The target is a RelE/StbE replicon stabilization toxin from Euryarchaeota.

Target sequence: MSYEVYMLPKAKKKLDKFPDSHRIKQKLEELENFPNVRNVVRISENIYRMRIGDYRALFKVYEETSVIVVVNVDVRGRIYKGL

Starting nanobody, numbered sequentially along its chain: QVQLVESGGGPVEAGGSLRLSCAASGRDVSNYDLAWFRQAPGKEREFLSVLYLSSGSTSIADSVKGRFTMSRDPAKITVYLQMNGLKPEDTAVYYCAAVLPRLGRRSPRRLIVDDWGQGTQVTVSS

This is the structural model for those sequences.
Amino acid sequence: MSYEVYMLPKAKKKLDKFPDSHRIKQKLEELENFPNVRNVVRISENIYRMRIGDYRALFKVYEETSVIVVVNVDVRGRIYKGL
Amino acid sequence: QVQLVESGGGPVEAGGSLRLSCAASGRDVSNYDLAWFRQAPGKEREFLSVLYLSSGSTSIADSVKGRFTMSRDPAKITVYLQMNGLKPEDTAVYYCAAVLPRLGRRSPRRLIVDDWGQGTQVTVSS
């Protein structure tokens, strides 16, 4: 069963403002194949980070329901701001 | 924060029609998708339809396909549920919902609701 990928509204708002938003969205769609996905590292119990060029995405994984929620997207060095 | 206000409910005779409206507002309203649910007495809330704000496309539950349609105002701040051929079993409280946007092209198995409207009562008499 593949994962379904959602975004927090604030993360979507930030993503839509980046000039690379289309490419970032395509990469985030690859999370449907989690855990068989490149450029991902585990940060804590259910929180992971994906590298997308100069961008980083933080996401939470809910194994019981096969759900991923992207909680933030930002440039490298700013991804943890406001956490 | 998003605010959702439903309107357009009321009594209607079997076979009749109603159009429900949901006025959505708030700082992040454009970053949600919008959906309609209903809850009949003694039952769980039932998904009816969702409008994906990014594409403008809609999906509708099989149980009401052909009778209900979802649409939006061109300004994208109000969505509608047009209900035709109403039956007594359509009697319920109808809710507008702000749902988390989804990535990908596959039909979702679920919607994750972040916020609900207050609901509007639809009562269909025989």

All structures and binding outcomes here are computed predictions, with no experiment behind them.

The first step makes S30G in CDR1 and R109G in CDR3, and in simulations the variant is predicted to bind more favorably than the starting design. Binder S30 only grazed target K12, but R109 gives up a salt bridge to target E4 and contacts with M1 and S2. Neighboring binder R110 takes over that bridge, while R106 loses its own to target E32. Glycine may let the loop settle differently, though neither swap is tested alone. Both carry forward.

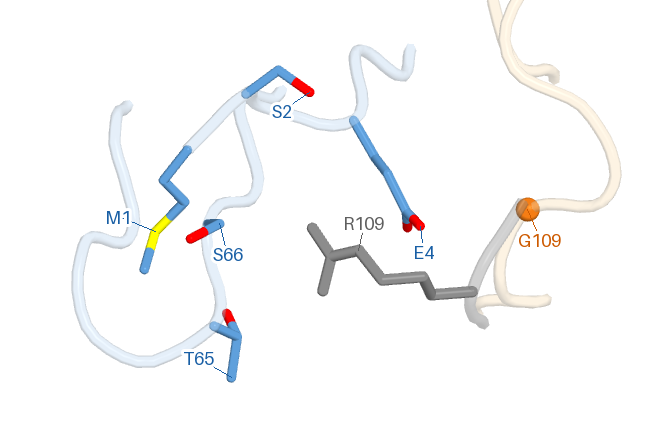
R109G beside target M1, S2 and E4, with the old side chain gray, the new one orange and target residues blue. Only one of the repeated predictions is pictured each time, with dashes for its possible hydrogen bonds; the description keeps to bonds found in a majority of the models.

Introduced into the best design so far, Y32R in CDR1 and G109F produce a large loss in predicted binding. Arginine still rests against target P9, and phenylalanine finds no lasting partner. An aromatic ring may suit the proline better, but the contacts leave the size of the loss unexplained.

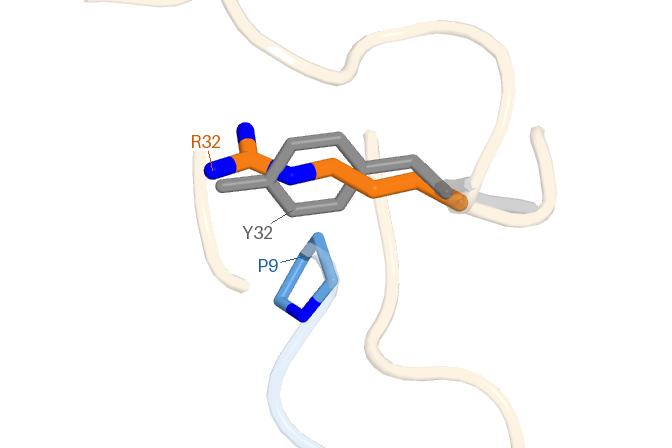
Y32R next to target P9.

N31S in CDR1, S54D in CDR2 and P101A in CDR3 move predicted affinity up. Binder S31 adds a hydrogen bond to the backbone of target P9. D54 forms salt bridges with target K12 and K25, despite the like charge of D16 nearby. Binder A101 packs less than proline did but keeps the backbone hydrogen bond to target M7. The new polar contacts plausibly help, and all three swaps are kept.

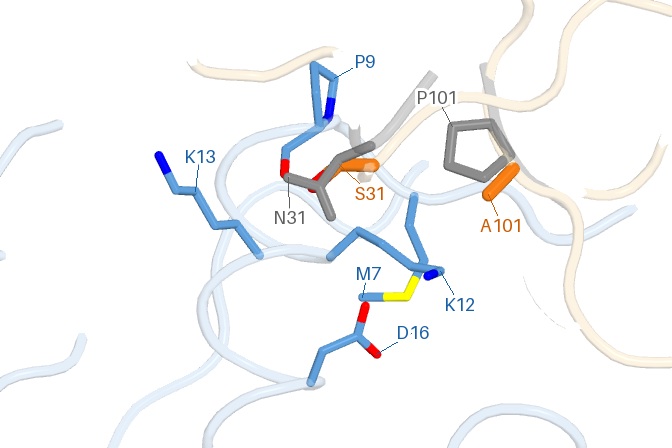
N31S and P101A among target M7, P9, K12 and K13.

With G109R and R110H present, modelled binding appears diminished. Binder R109 returns to target M1, S2 and E4 without its original salt bridge. H110 hydrogen-bonds to target E4, but loses the old arginine's bridge and its contacts with target T65 and V67. Either swap could be responsible.

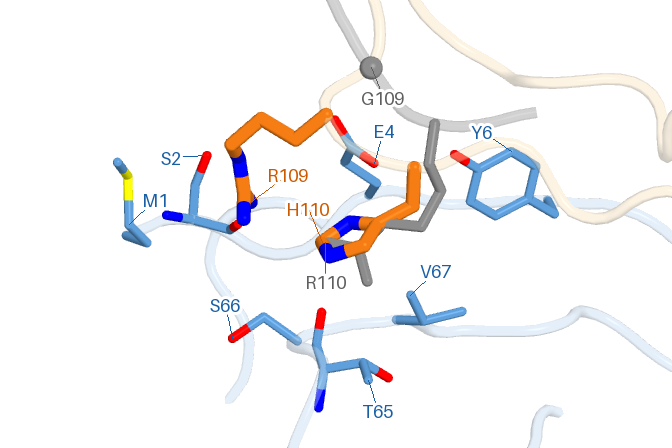
G109R and R110H near target M1, S2, E4, Y6 and V67.

Versus the best design so far, the CDR3 pair G104H and R110K is predicted to bind about equally well. H104 adds side-chain contacts with target V5, E29 and E32, while K110 loses the salt bridge to target E4 and the reach to T65 and V67. Gains and losses may cancel, and neither swap is kept.

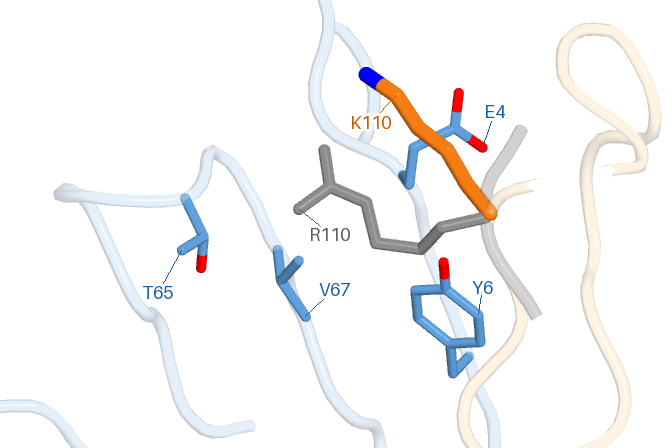
R110K with target E4, Y6, T65 and V67.

If the binder takes L103I, G109R and R110H, all in CDR3, it is expected to bind less strongly. Isoleucine preserves leucine's hydrophobic contacts with target V5, M7 and L28 and adds E29. The other two swaps again leave target E4 without its salt bridge and have already lost as a pair, so isoleucine's effect is unclear.

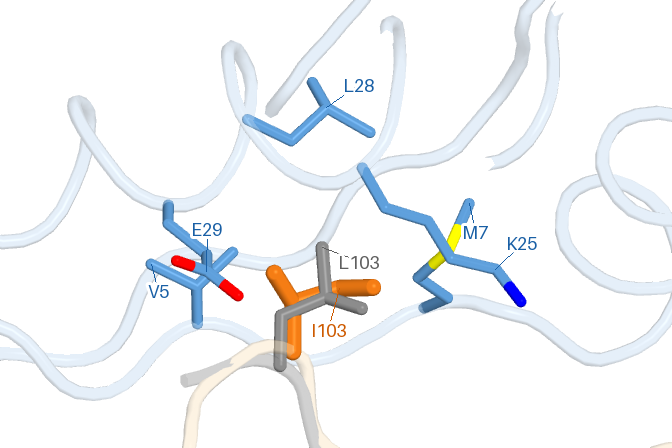
L103I against target V5, M7, L28 and E29.

In simulations, the CDR3 variant with L103I, R106G and S107P is predicted to bind less favorably than the best design so far. I103 reaches further, to target K25 and E29, and binder positions 106 and 107 have no stable contacts before or after. Elsewhere, binder R110 loses its bridge to target E4, and R105 its backbone hydrogen bond to target E32, suggesting a change in loop shape.

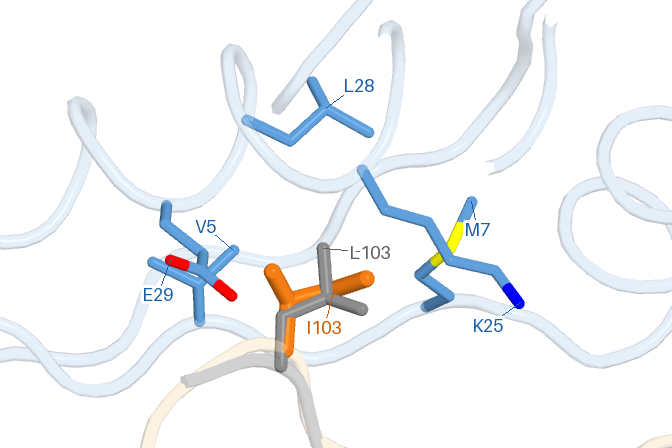
L103I surrounded by target V5, M7, K25, L28 and E29.

Introducing Y32M in CDR1 and L100V in CDR3 produces a large loss in computed binding. Methionine still meets target P9, while the shorter valine keeps target Y6 but misses L8. Binder S31 also loses its hydrogen bond to target P9, and R110 its packing against target V67. Looser packing along this stretch is a likely cause.

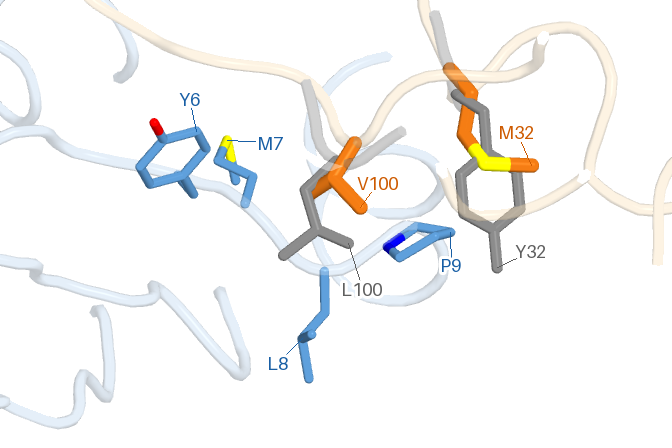
L100V and Y32M along target Y6, L8 and P9.

A101L and R105Y, both in CDR3, send predicted affinity sharply down. Leucine makes the same contacts as alanine with target M7 and K12, while tyrosine merely brushes target E32, losing the backbone hydrogen bond. These modest changes do not readily explain so large a drop.

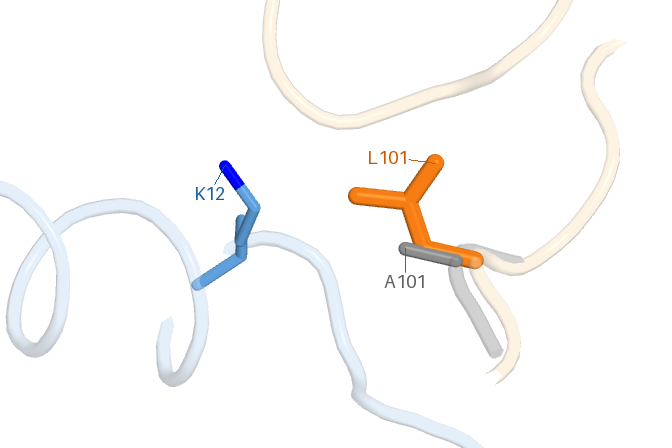
A101L beside target K12.

In the presence of Y32G and L103D, modelled binding appears greatly diminished. The binder cannot be placed reliably, so only the old contacts offer clues. Glycine removes the ring that lay against target P9, and aspartate brings a charge to the position facing hydrophobic target V5, M7 and L28, where burial would probably be costly.

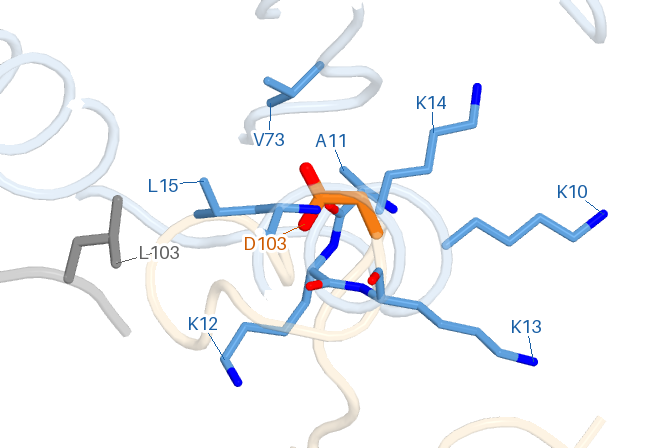
L103D, with the variant laid onto the earlier design's pose and target K10 through L15 and V73 drawn.

Against the best design so far, R27W in CDR1 with R105K is predicted to bind worse. Tryptophan removes a positive charge near target K10 and K13 and keeps the backbone hydrogen bond to K13. Binder K105 loses hold of target E32, which may outweigh any relief from repulsion, although tryptophan could carry its own cost.

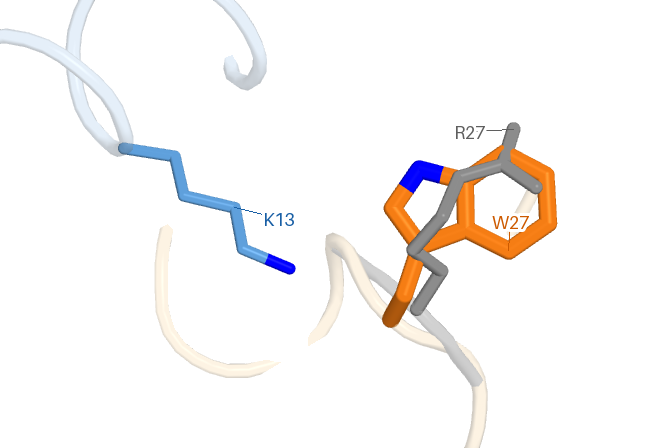
R27W next to target K13.

Given L100I, R105K and R110N, the binder is expected to bind far less strongly. No dependable model of the complex emerges. The replaced residues together touched target E4, Y6, L8, E32, T65 and V67, so several CDR3 supports may be disturbed at once.

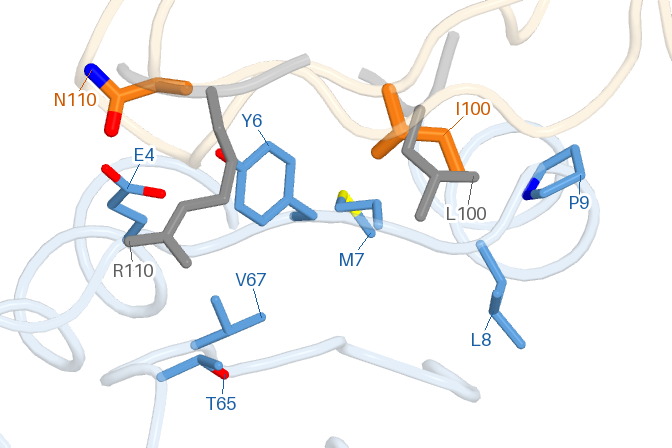
R110N and L100I, laid onto the earlier design's pose, near target E4, Y6, L8 and V67.

In simulations, the G109K and R110S variant is predicted to bind less favorably than the best design so far. Lysine finds no steady partner, and serine keeps only the backbone hydrogen bond to target Y6. Binder R102 and R105 also lose contact with target E4 and E32, respectively. Moving the positive charge one position earlier apparently cannot replace a side chain that engages target E4.

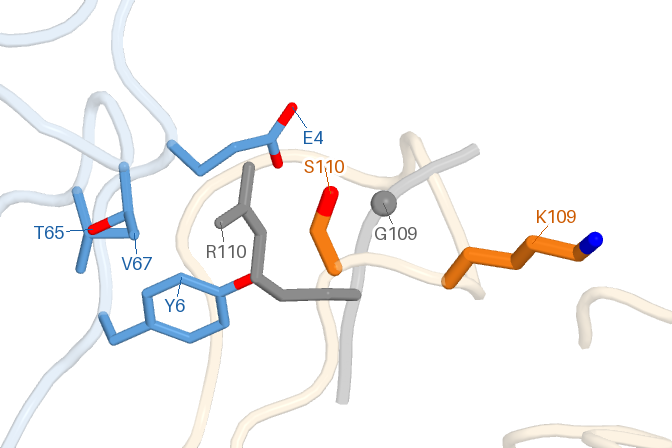
R110S and G109K with target E4, Y6, T65 and V67.

Introduced into the best design so far, R27I and L100F produce a large loss in predicted binding. The variant's placement is too uncertain to read contacts from. Phenylalanine may be too bulky where leucine fitted against target Y6 and L8, but R27I could also contribute.

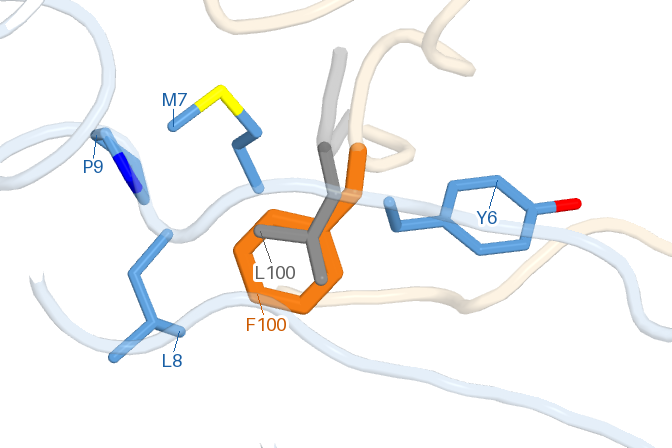
L100F beside target Y6, M7, L8 and P9.

S107P and R110H move predicted affinity up. Proline, like the serine before it, has no lasting target contact. Histidine trades the salt bridge to target E4 for a hydrogen bond, releases T65 and V67, and keeps its backbone bond to Y6. Binder R102 gains a hydrogen bond to target Y6, while D28 leaves target P9. Proline may stiffen the loop in a shape that suits histidine, but each swap also appears in losing variants, so the credit goes to the pair. Both carry forward.

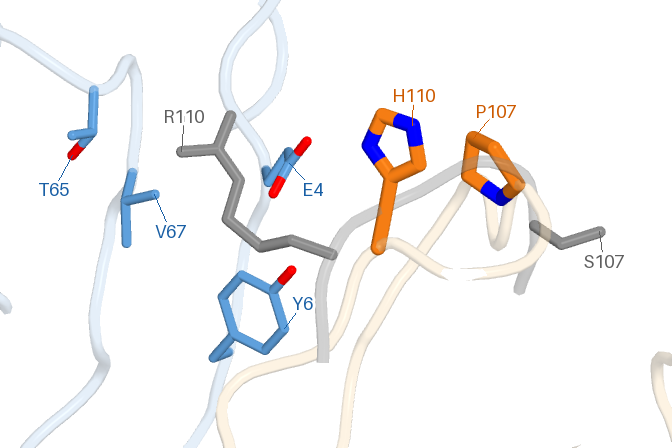
R110H and S107P with target E4, Y6, T65 and V67.

With R105S and G109R present, computed binding appears diminished. Serine loses arginine's hydrogen bonds to target S2 and E32. Binder R109 meets target E4, while R102 loses its salt bridge there and its hydrogen bond to target Y6, suggesting that the arginines compete. Binder D54 regains bridges to target K12 and K25, which had lapsed in the best design so far, but these apparently do not compensate.

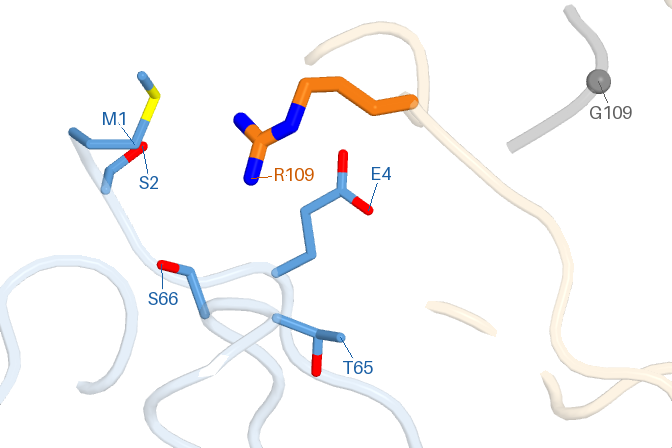
G109R near target M1, S2 and E4, with the old binder laid onto the new pose.

The best design overall carries S30G, N31S, S54D, P101A, S107P, R109G and R110H. It is predicted to bind far better than the start, with a confidently modelled interface.

Final sequence: QVQLVESGGGPVEAGGSLRLSCAASGRDVGSYDLAWFRQAPGKEREFLSVLYLDSGSTSIADSVKGRFTMSRDPAKITVYLQMNGLKPEDTAVYYCAAVLARLGRRPPGHLIVDDWGQGTQVTVSS

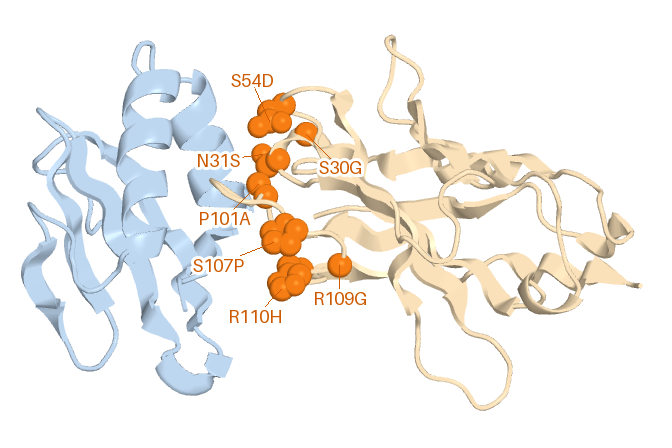
The final complex, with the target pale blue, the binder pale orange and side chains that differ from the start as orange spheres.

The predictions favor a CDR3 that pairs with the target's E4 to M7 strand, through backbone hydrogen bonds from binder A101 to target M7 and from L103 to target V5. They favor leucine at binder 103 for the hydrophobic patch of target V5, M7 and L28, and binder L100, R102 and I112 around target Y6. Target E4 is best served by polar partners, binder R102 and H110, with proline at 107 and glycine at 109 in the loop. Binder 105 favors arginine, which reaches target S2 and E32. In CDR1, aromatic Y32 and small, polar S31 cover target P9, while acidic D28 pairs with target K13. The salt bridges from binder D54 are less dependable.

The changes to avoid, all judged from combined swaps, are a large side chain at binder 109, charge at 103, leucine at 101, serine or asparagine at 110, and replacement of Y32, L100 or R105.